A nanobody against Mytilus D-dopachrome decarboxylase, round by round

The target, D-dopachrome decarboxylase from Mytilus: MPIVQVTTSLNKGLIPTDFAKKFSAFLAETLDKPIEKITLVITCDALVCNAGDESPFMLISIISIARFNEKDNPGYTDKITTFVKEETKLPGNKVQIVYTDLQPHMAGKGK

The starting nanobody: QVQLQESGGGLVQPGGSLRLSCAASGSISSLLSVGWYRQAPGKQRELVAAIFSFGITLYADSVKGRFTISRDNAKNTVYLQMNSLKPEDTAVYYCTALDRSTFERYWGQGTQVTVSS

Predicted complex (target, then binder):
Amino acid sequence: MPIVQVTTSLNKGLIPTDFAKKFSAFLAETLDKPIEKITLVITCDALVCNAGDESPFMLISIISIARFNEKDNPGYTDKITTFVKEETKLPGNKVQIVYTDLQPHMAGKGK
Amino acid sequence: QVQLQESGGGLVQPGGSLRLSCAASGSISSLLSVGWYRQAPGKQRELVAAIFSFGITLYADSVKGRFTISRDNAKNTVYLQMNSLKPEDTAVYYCTALDRSTFERYWGQGTQVTVSS
Repeated sequence: MPIVQVTTSLNKGLIPTDFAKKFSAFLAETLDKPIEKITLVITCDALVCNAGDESPFMLISIISIARFNEKDNPGYTDKITTFVKEETKLPGNKVQIVYTDLQPHMAGKGK
Repeated sequence: QVQLQESGGGLVQPGGSLRLSCAASGSISSLLSVGWYRQAPGKQRELVAAIFSFGITLYADSVKGRFTISRDNAKNTVYLQMNSLKPEDTAVYYCTALDRSTFERYWGQGTQVTVSS
């Protein structure tokens, strides 16, 4: 069930064409979740202002059941920011991640 | 359908090294990822390391800096070099792969690694 939303000021042409598939595969292994349960949305060309600065930046919101907590989240942040740096050249201090630990009854899917 | 066969497990003293091999029956370049999970008695399986078709590697925090995953596409083999082994690394190590097109996960039979004085 992981739902992943990426919002970035990077131009779409600067994002590798296969980034969504690569990141989905990476998150499947990182979160120990089936890749078919991952939904990823990427919004490029956004206006992002971080600390008064409009230089390139990436926001990542990850919602999942039974994965996120104080003990595990720092490890996820390290792995994800490393992946983003390798694929987009954004340094880790230009990536901000928000984790949402979701109870199963808070999610629904159509038939 | 890909078959995976592990080798290289055994008994080793703390601080020692082992190299695990995983031979695949088909081309590993057609797989999305190949890697290693481990399971100690009474614990859930955990990812140890993975290498993706696009070249990125992923390590569990507990092994980072000590273990190195690599692949040889010509031999259809993935290796796990395990250095500075600790008793807590004792587990059955399973080679695993994700199919690029179906996302089916394949598993090897496992190889025992025991780190003990």

The site is mostly helical. One stretch of the target presents Lys21, Lys22, Ala25, Phe26, Glu29 and Thr30, followed by Asp32 in a loop and then Ile35. Another supplies Lys79, Phe83, Glu86 and Glu87. Numbering is sequential along each chain and follows no antibody scheme.

Every structure and every judgment of binding here is computed, not measured. Each round makes one or more replacements in the template, the best nanobody so far.

Round 1 makes the replacement Leu32Ser in CDR1, and predicted binding is far weaker. In the template, Leu32 rests against the target's Ala25, whereas the variant cannot be placed reliably. The small, polar serine probably leaves that nonpolar spot uncovered.

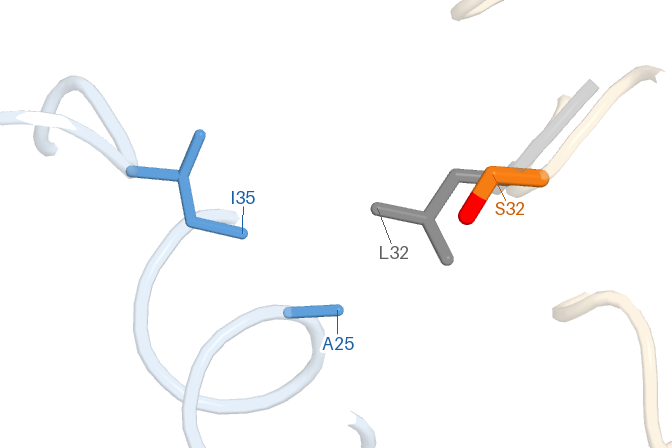
Leu32Ser is overlaid on the template's pose near Ala25 and Ile35, with the old side chain gray, the new one orange and target residues blue. Dashes in these pictures mark polar contacts in a single prediction; only those that persist from model to model count as bonds in the text.

Round 2 tries Leu32Arg, which is also predicted to bind far worse. Again no dependable pose emerges. Since both a short polar side chain and a long charged one fail, the surface at target Ala25 seems to prefer a hydrophobic partner. Leu32 stays.

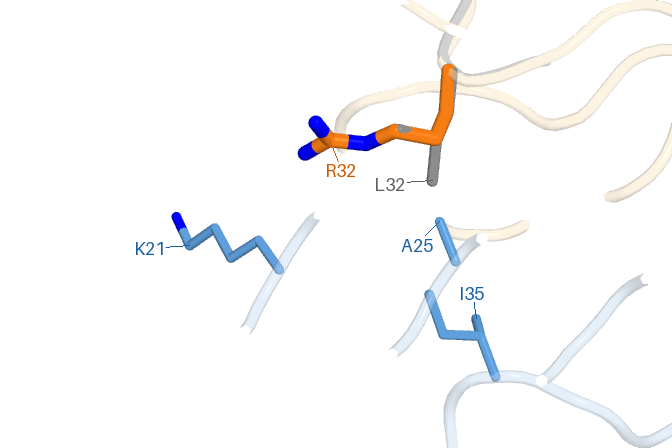
Leu32Arg is overlaid on the template's pose near target Lys21, Ala25 and Ile35.

In round 3, Ser33Thr in CDR1 is computed to be favorable. Serine hydrogen-bonds to target Glu29, while threonine packs against it, and the binder's Phe103 gains contact with target Lys21. The added methyl group may give a closer fit. Thr33 enters the template.

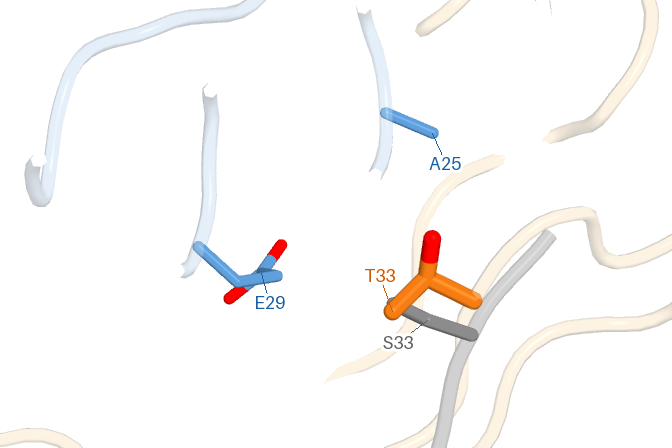
Ser33Thr is shown with target Ala25 and Glu29.

Round 4 puts Arg105Lys into CDR3, a replacement expected to hurt greatly. Lysine preserves the salt bridge to target Glu29, although the binder's Phe103 loses its contact with target Lys21. Charge alone is apparently not enough: arginine's broad guanidinium group may hold the loop in a way that lysine's amine cannot.

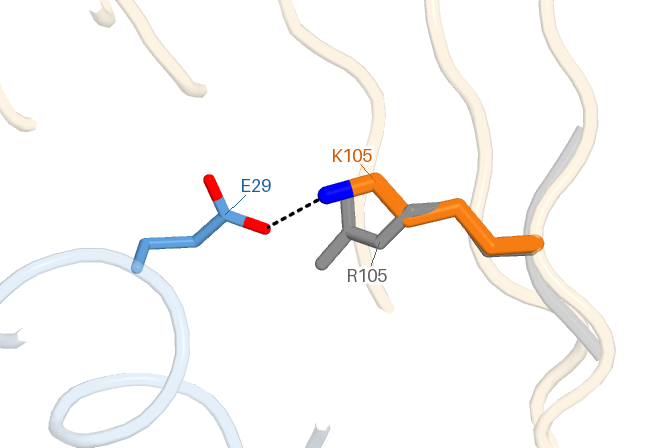
Arg105Lys is shown with target Glu29.

With Arg105His in round 5, the nanobody is much less likely to bind, by the model. No convincing complex forms. Histidine is shorter and mostly uncharged at neutral pH, so it probably cannot sustain the bridge to target Glu29. Arg105 is kept.

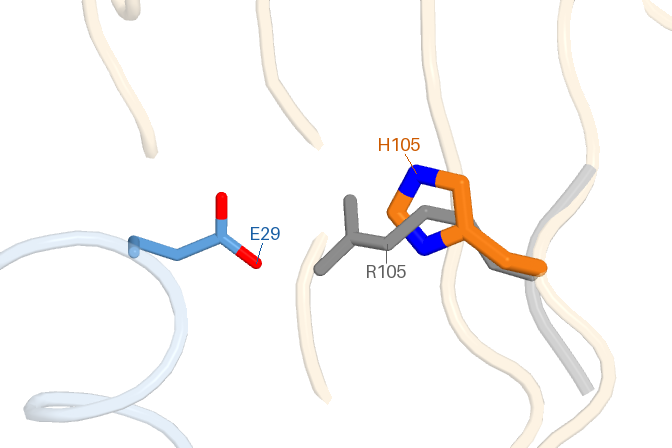
Arg105His is overlaid on the template's pose beside target Glu29.

Round 6 moves to CDR2 with Phe54Asp, and predicted binding is much weaker. The template's ring lies against target Lys22 and Phe83, while the variant's placement is uncertain. Aspartate could in principle pair with that lysine, but losing the aromatic surface seems to matter more.

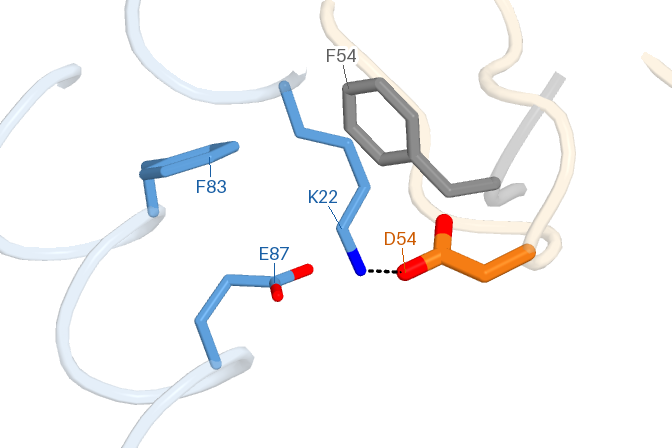
Phe54Asp is shown with target Lys22, Phe83 and Glu87.

Round 7 combines Phe52Leu/Phe54Lys/Leu58Phe in CDR2 and is computed to be highly unfavorable. Besides removing the Phe54 ring, it alters Phe52, which covers target Ala25, Phe26 and Glu29, and Leu58, which meets target Phe26, Glu29, Thr30 and Lys79. The variant has no trustworthy pose, and the blame cannot be divided among its replacements.

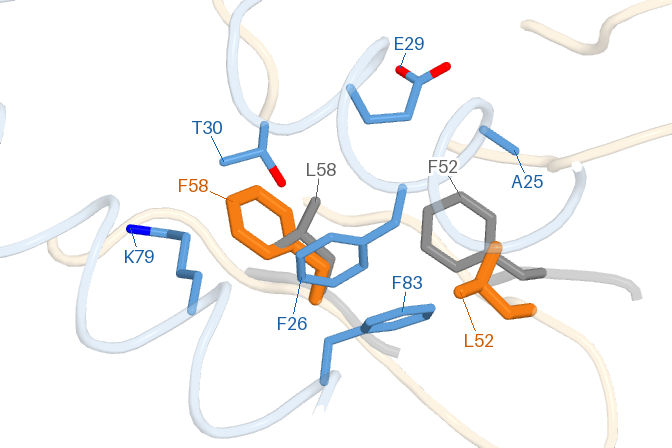
Leu58Phe and Phe52Leu are overlaid on the template's pose near target Ala25, Phe26, Glu29, Thr30, Lys79 and Phe83.

Round 8 brings Arg100Asp to CDR3, and the variant is predicted to bind better. Arginine only grazes target Lys21, which shares its positive charge. Aspartate forms a salt bridge and a backbone hydrogen bond with that lysine, and the binder's Leu32 now reaches it too. Turning like charges into an opposite pair plausibly explains the gain. Asp100 joins Thr33 in the template.

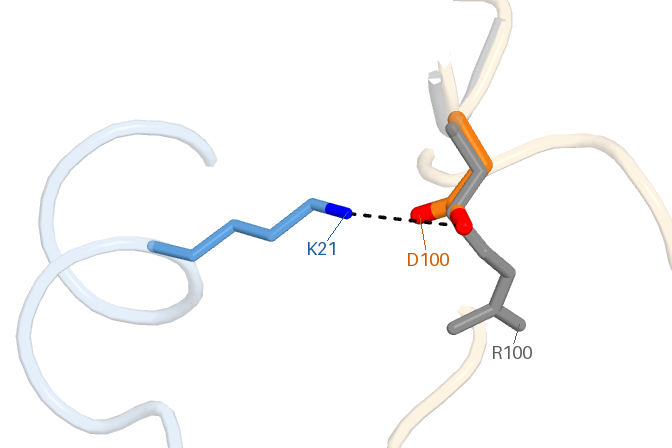
Arg100Asp is shown with target Lys21.

In round 9, Phe52Leu/Tyr59Arg/Phe103Pro makes predicted binding far weaker. In the template, Tyr59 of CDR2 hardly meets target Lys79, while Phe103 of CDR3 leans on target Lys21 and Ile35. The variant cannot be positioned with confidence. Phe52Leu has now appeared in two rejected combinations, but proline could also distort CDR3, so the cause remains open.

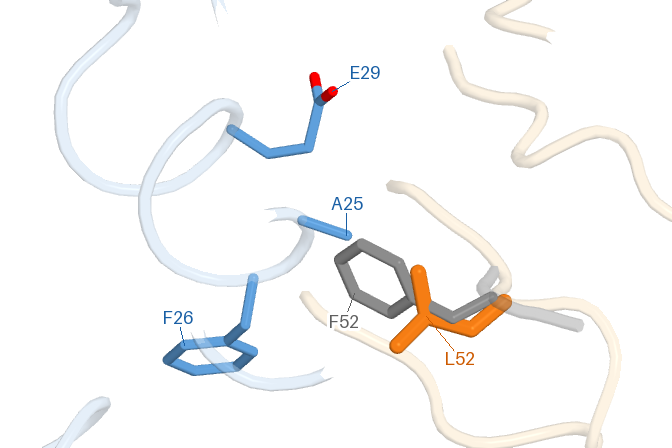
Phe52Leu is overlaid on the template's pose near target Ala25, Phe26 and Glu29.

Round 10 tests Ile56Lys in CDR2, which is expected to hurt. Isoleucine sits against target Phe26, Phe83, Glu86 and Glu87. Lysine makes salt bridges with both glutamates and still touches Phe83, but gives up Phe26. In this setting, the new charge pairs seem not to repay the lost hydrophobic contact.

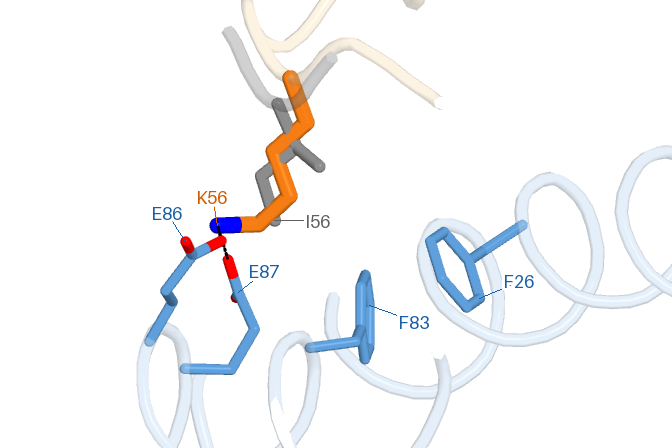
Ile56Lys is shown with target Phe26, Phe83, Glu86 and Glu87.

Phe103Lys, in round 11, leaves the nanobody far less likely to bind, by the model. It removes the ring that lies on target Lys21 and Ile35, and no reliable pose remains. Lost packing and a positive charge near Lys21 may be more than this template can absorb.

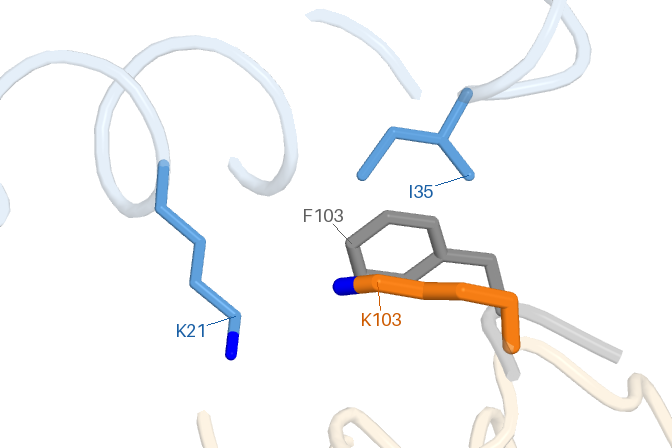
Phe103Lys is overlaid on the template's pose near target Lys21 and Ile35.

Round 12 makes Phe54Trp, and predicted binding is about the same. The larger ring keeps target Lys22 and trades Phe83 for Ala25, while the binder's Ile56 loses touch with target Phe26, Phe83 and Glu87. Gains and losses may cancel, and the template keeps Phe54.

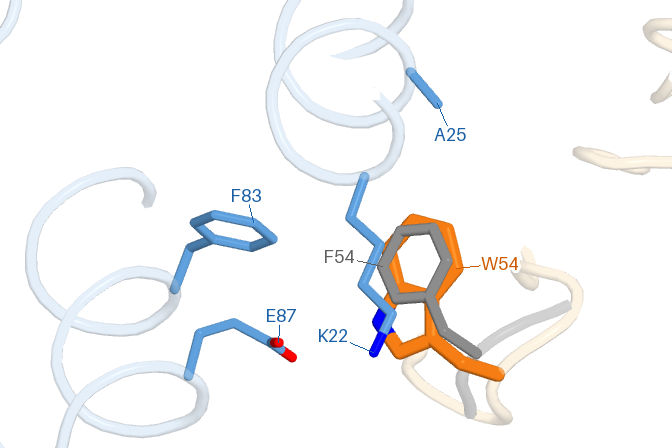
Phe54Trp is shown with target Lys22, Ala25, Phe83 and Glu87.

In round 13, Leu98Asp in CDR3 is computed to be strongly unfavorable. Leucine makes a hydrophobic contact with target Ile35, and the variant finds no settled placement. A carboxylate is probably costly against this nonpolar side chain, so Leu98 remains.

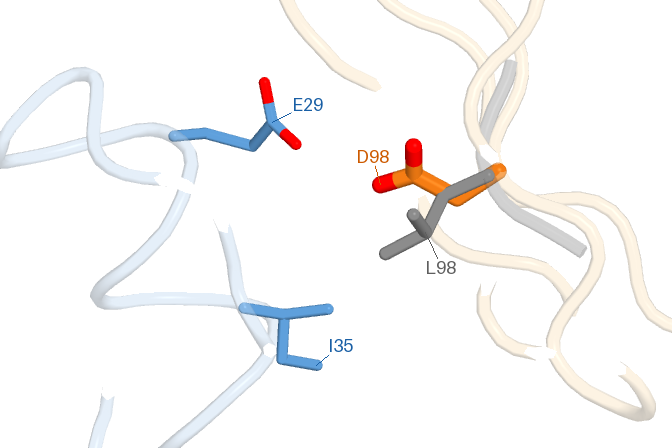
Leu98Asp is overlaid on the template's pose near target Glu29 and Ile35.

Round 14 combines Phe54Trp/Ile56Lys/Phe103Lys, and the variant is predicted to bind better. Trp54 lies on target Lys22 and Ala25. Lys56 bridges to target Glu86 while touching both Phe26 and Phe83, and the framework's Tyr37 gains contact with target Asp32. There are apparent costs around target Lys21: the binder's Lys103 brings a like charge close, Leu32 loses its contact there, and Asp100 loses its backbone hydrogen bond.

None of these replacements is predicted to help alone, so their effects do not simply add. Perhaps tryptophan shifts CDR2 so that Lys56 can use both its hydrocarbon stem and its charged tip. The contacts do not explain why Lys103 is now tolerated. All three pass into the template.

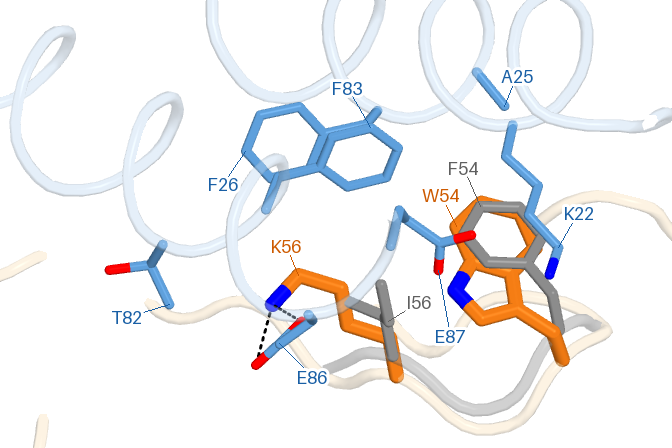
Ile56Lys and Phe54Trp are shown with target residues including Lys22, Ala25, Phe26, Phe83 and Glu86.

Round 15 makes the reversal Trp54Phe, and predicted binding is far weaker. Without the indole against target Lys22 and Ala25, the pose becomes uncertain. The two rings are roughly interchangeable in round 12, but with Lys56 and Lys103 present the design appears to depend on tryptophan, which stays.

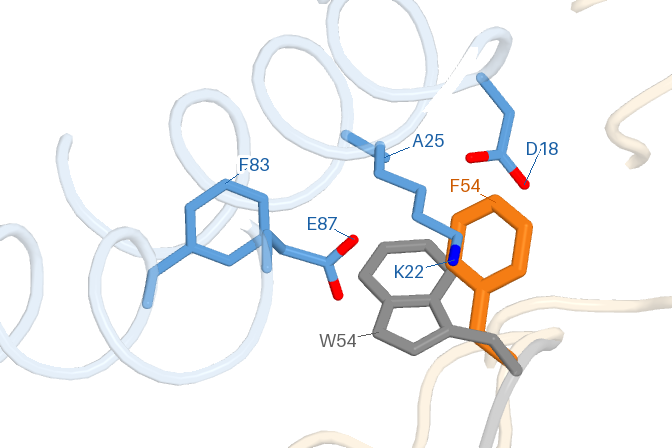
Trp54Phe is overlaid on the template's pose near target Asp18, Lys22, Ala25, Phe83 and Glu87.

Round 16 tries Leu31Phe in CDR1, which is computed to be roughly neutral. Neither side chain makes a lasting contact with the target, which probably explains the result, although the neighboring Leu32 regains target Lys21. The template is unchanged.

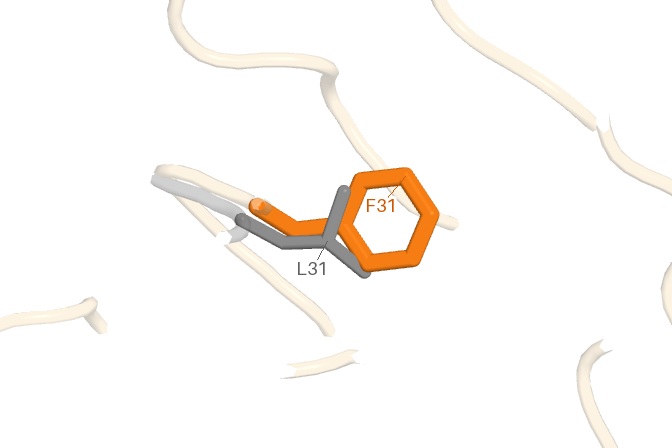
Leu31Phe is shown with no target residue close enough to be drawn.

Round 17 repeats Arg105His on the current template, where it is again expected to hurt severely. Arg105 still pairs with target Glu29 in the template, and the histidine variant yields no credible pose. The need for arginine seems to persist despite the changes elsewhere.

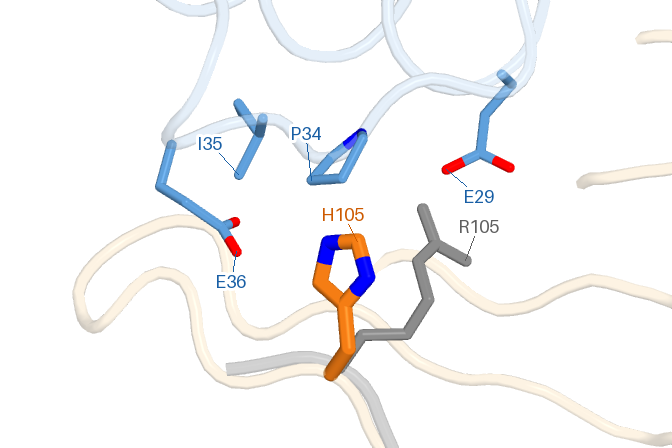
Arg105His is overlaid on the template's pose near target Glu29, Pro34, Ile35 and Glu36.

The best design is the one from round 14, carrying Ser33Thr/Phe54Trp/Ile56Lys/Arg100Asp/Phe103Lys. It is predicted to bind far better than the starting nanobody, with a confidently modelled interface.

Its sequence: QVQLQESGGGLVQPGGSLRLSCAASGSISSLLTVGWYRQAPGKQRELVAAIFSWGKTLYADSVKGRFTISRDNAKNTVYLQMNSLKPEDTAVYYCTALDDSTKERYWGQGTQVTVSS

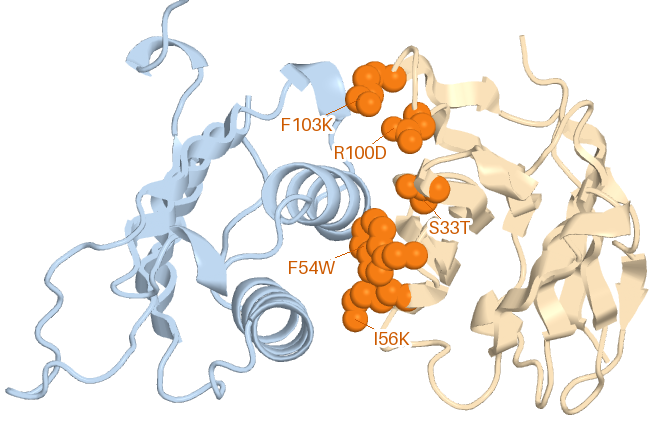
The final complex is shown with the target pale blue, the binder pale orange and the side chains that differ from the start as orange spheres.

Against this target, the predictions favor a hydrophobic center bordered by matched charges. The binder's Leu32, Phe52 and Leu58 cover the patch around target Ala25 and Phe26, and Leu98 meets target Ile35, though positions 52 and 58 are tested only in combinations. Target Glu29 is best served by threonine at binder position 33 and arginine at 105, and target Lys21 by aspartate at 100. The framework's Arg45 and Asp61, never varied, add salt bridges to target Asp32 and Lys79.

The predictions also favor an aromatic ring at binder position 54, specifically tryptophan when 56 and 103 are lysines, so those three are best kept as a set. They argue against either lysine alone, polar or charged residues at 32, aspartate at 54 or 98, and lysine or histidine in place of Arg105.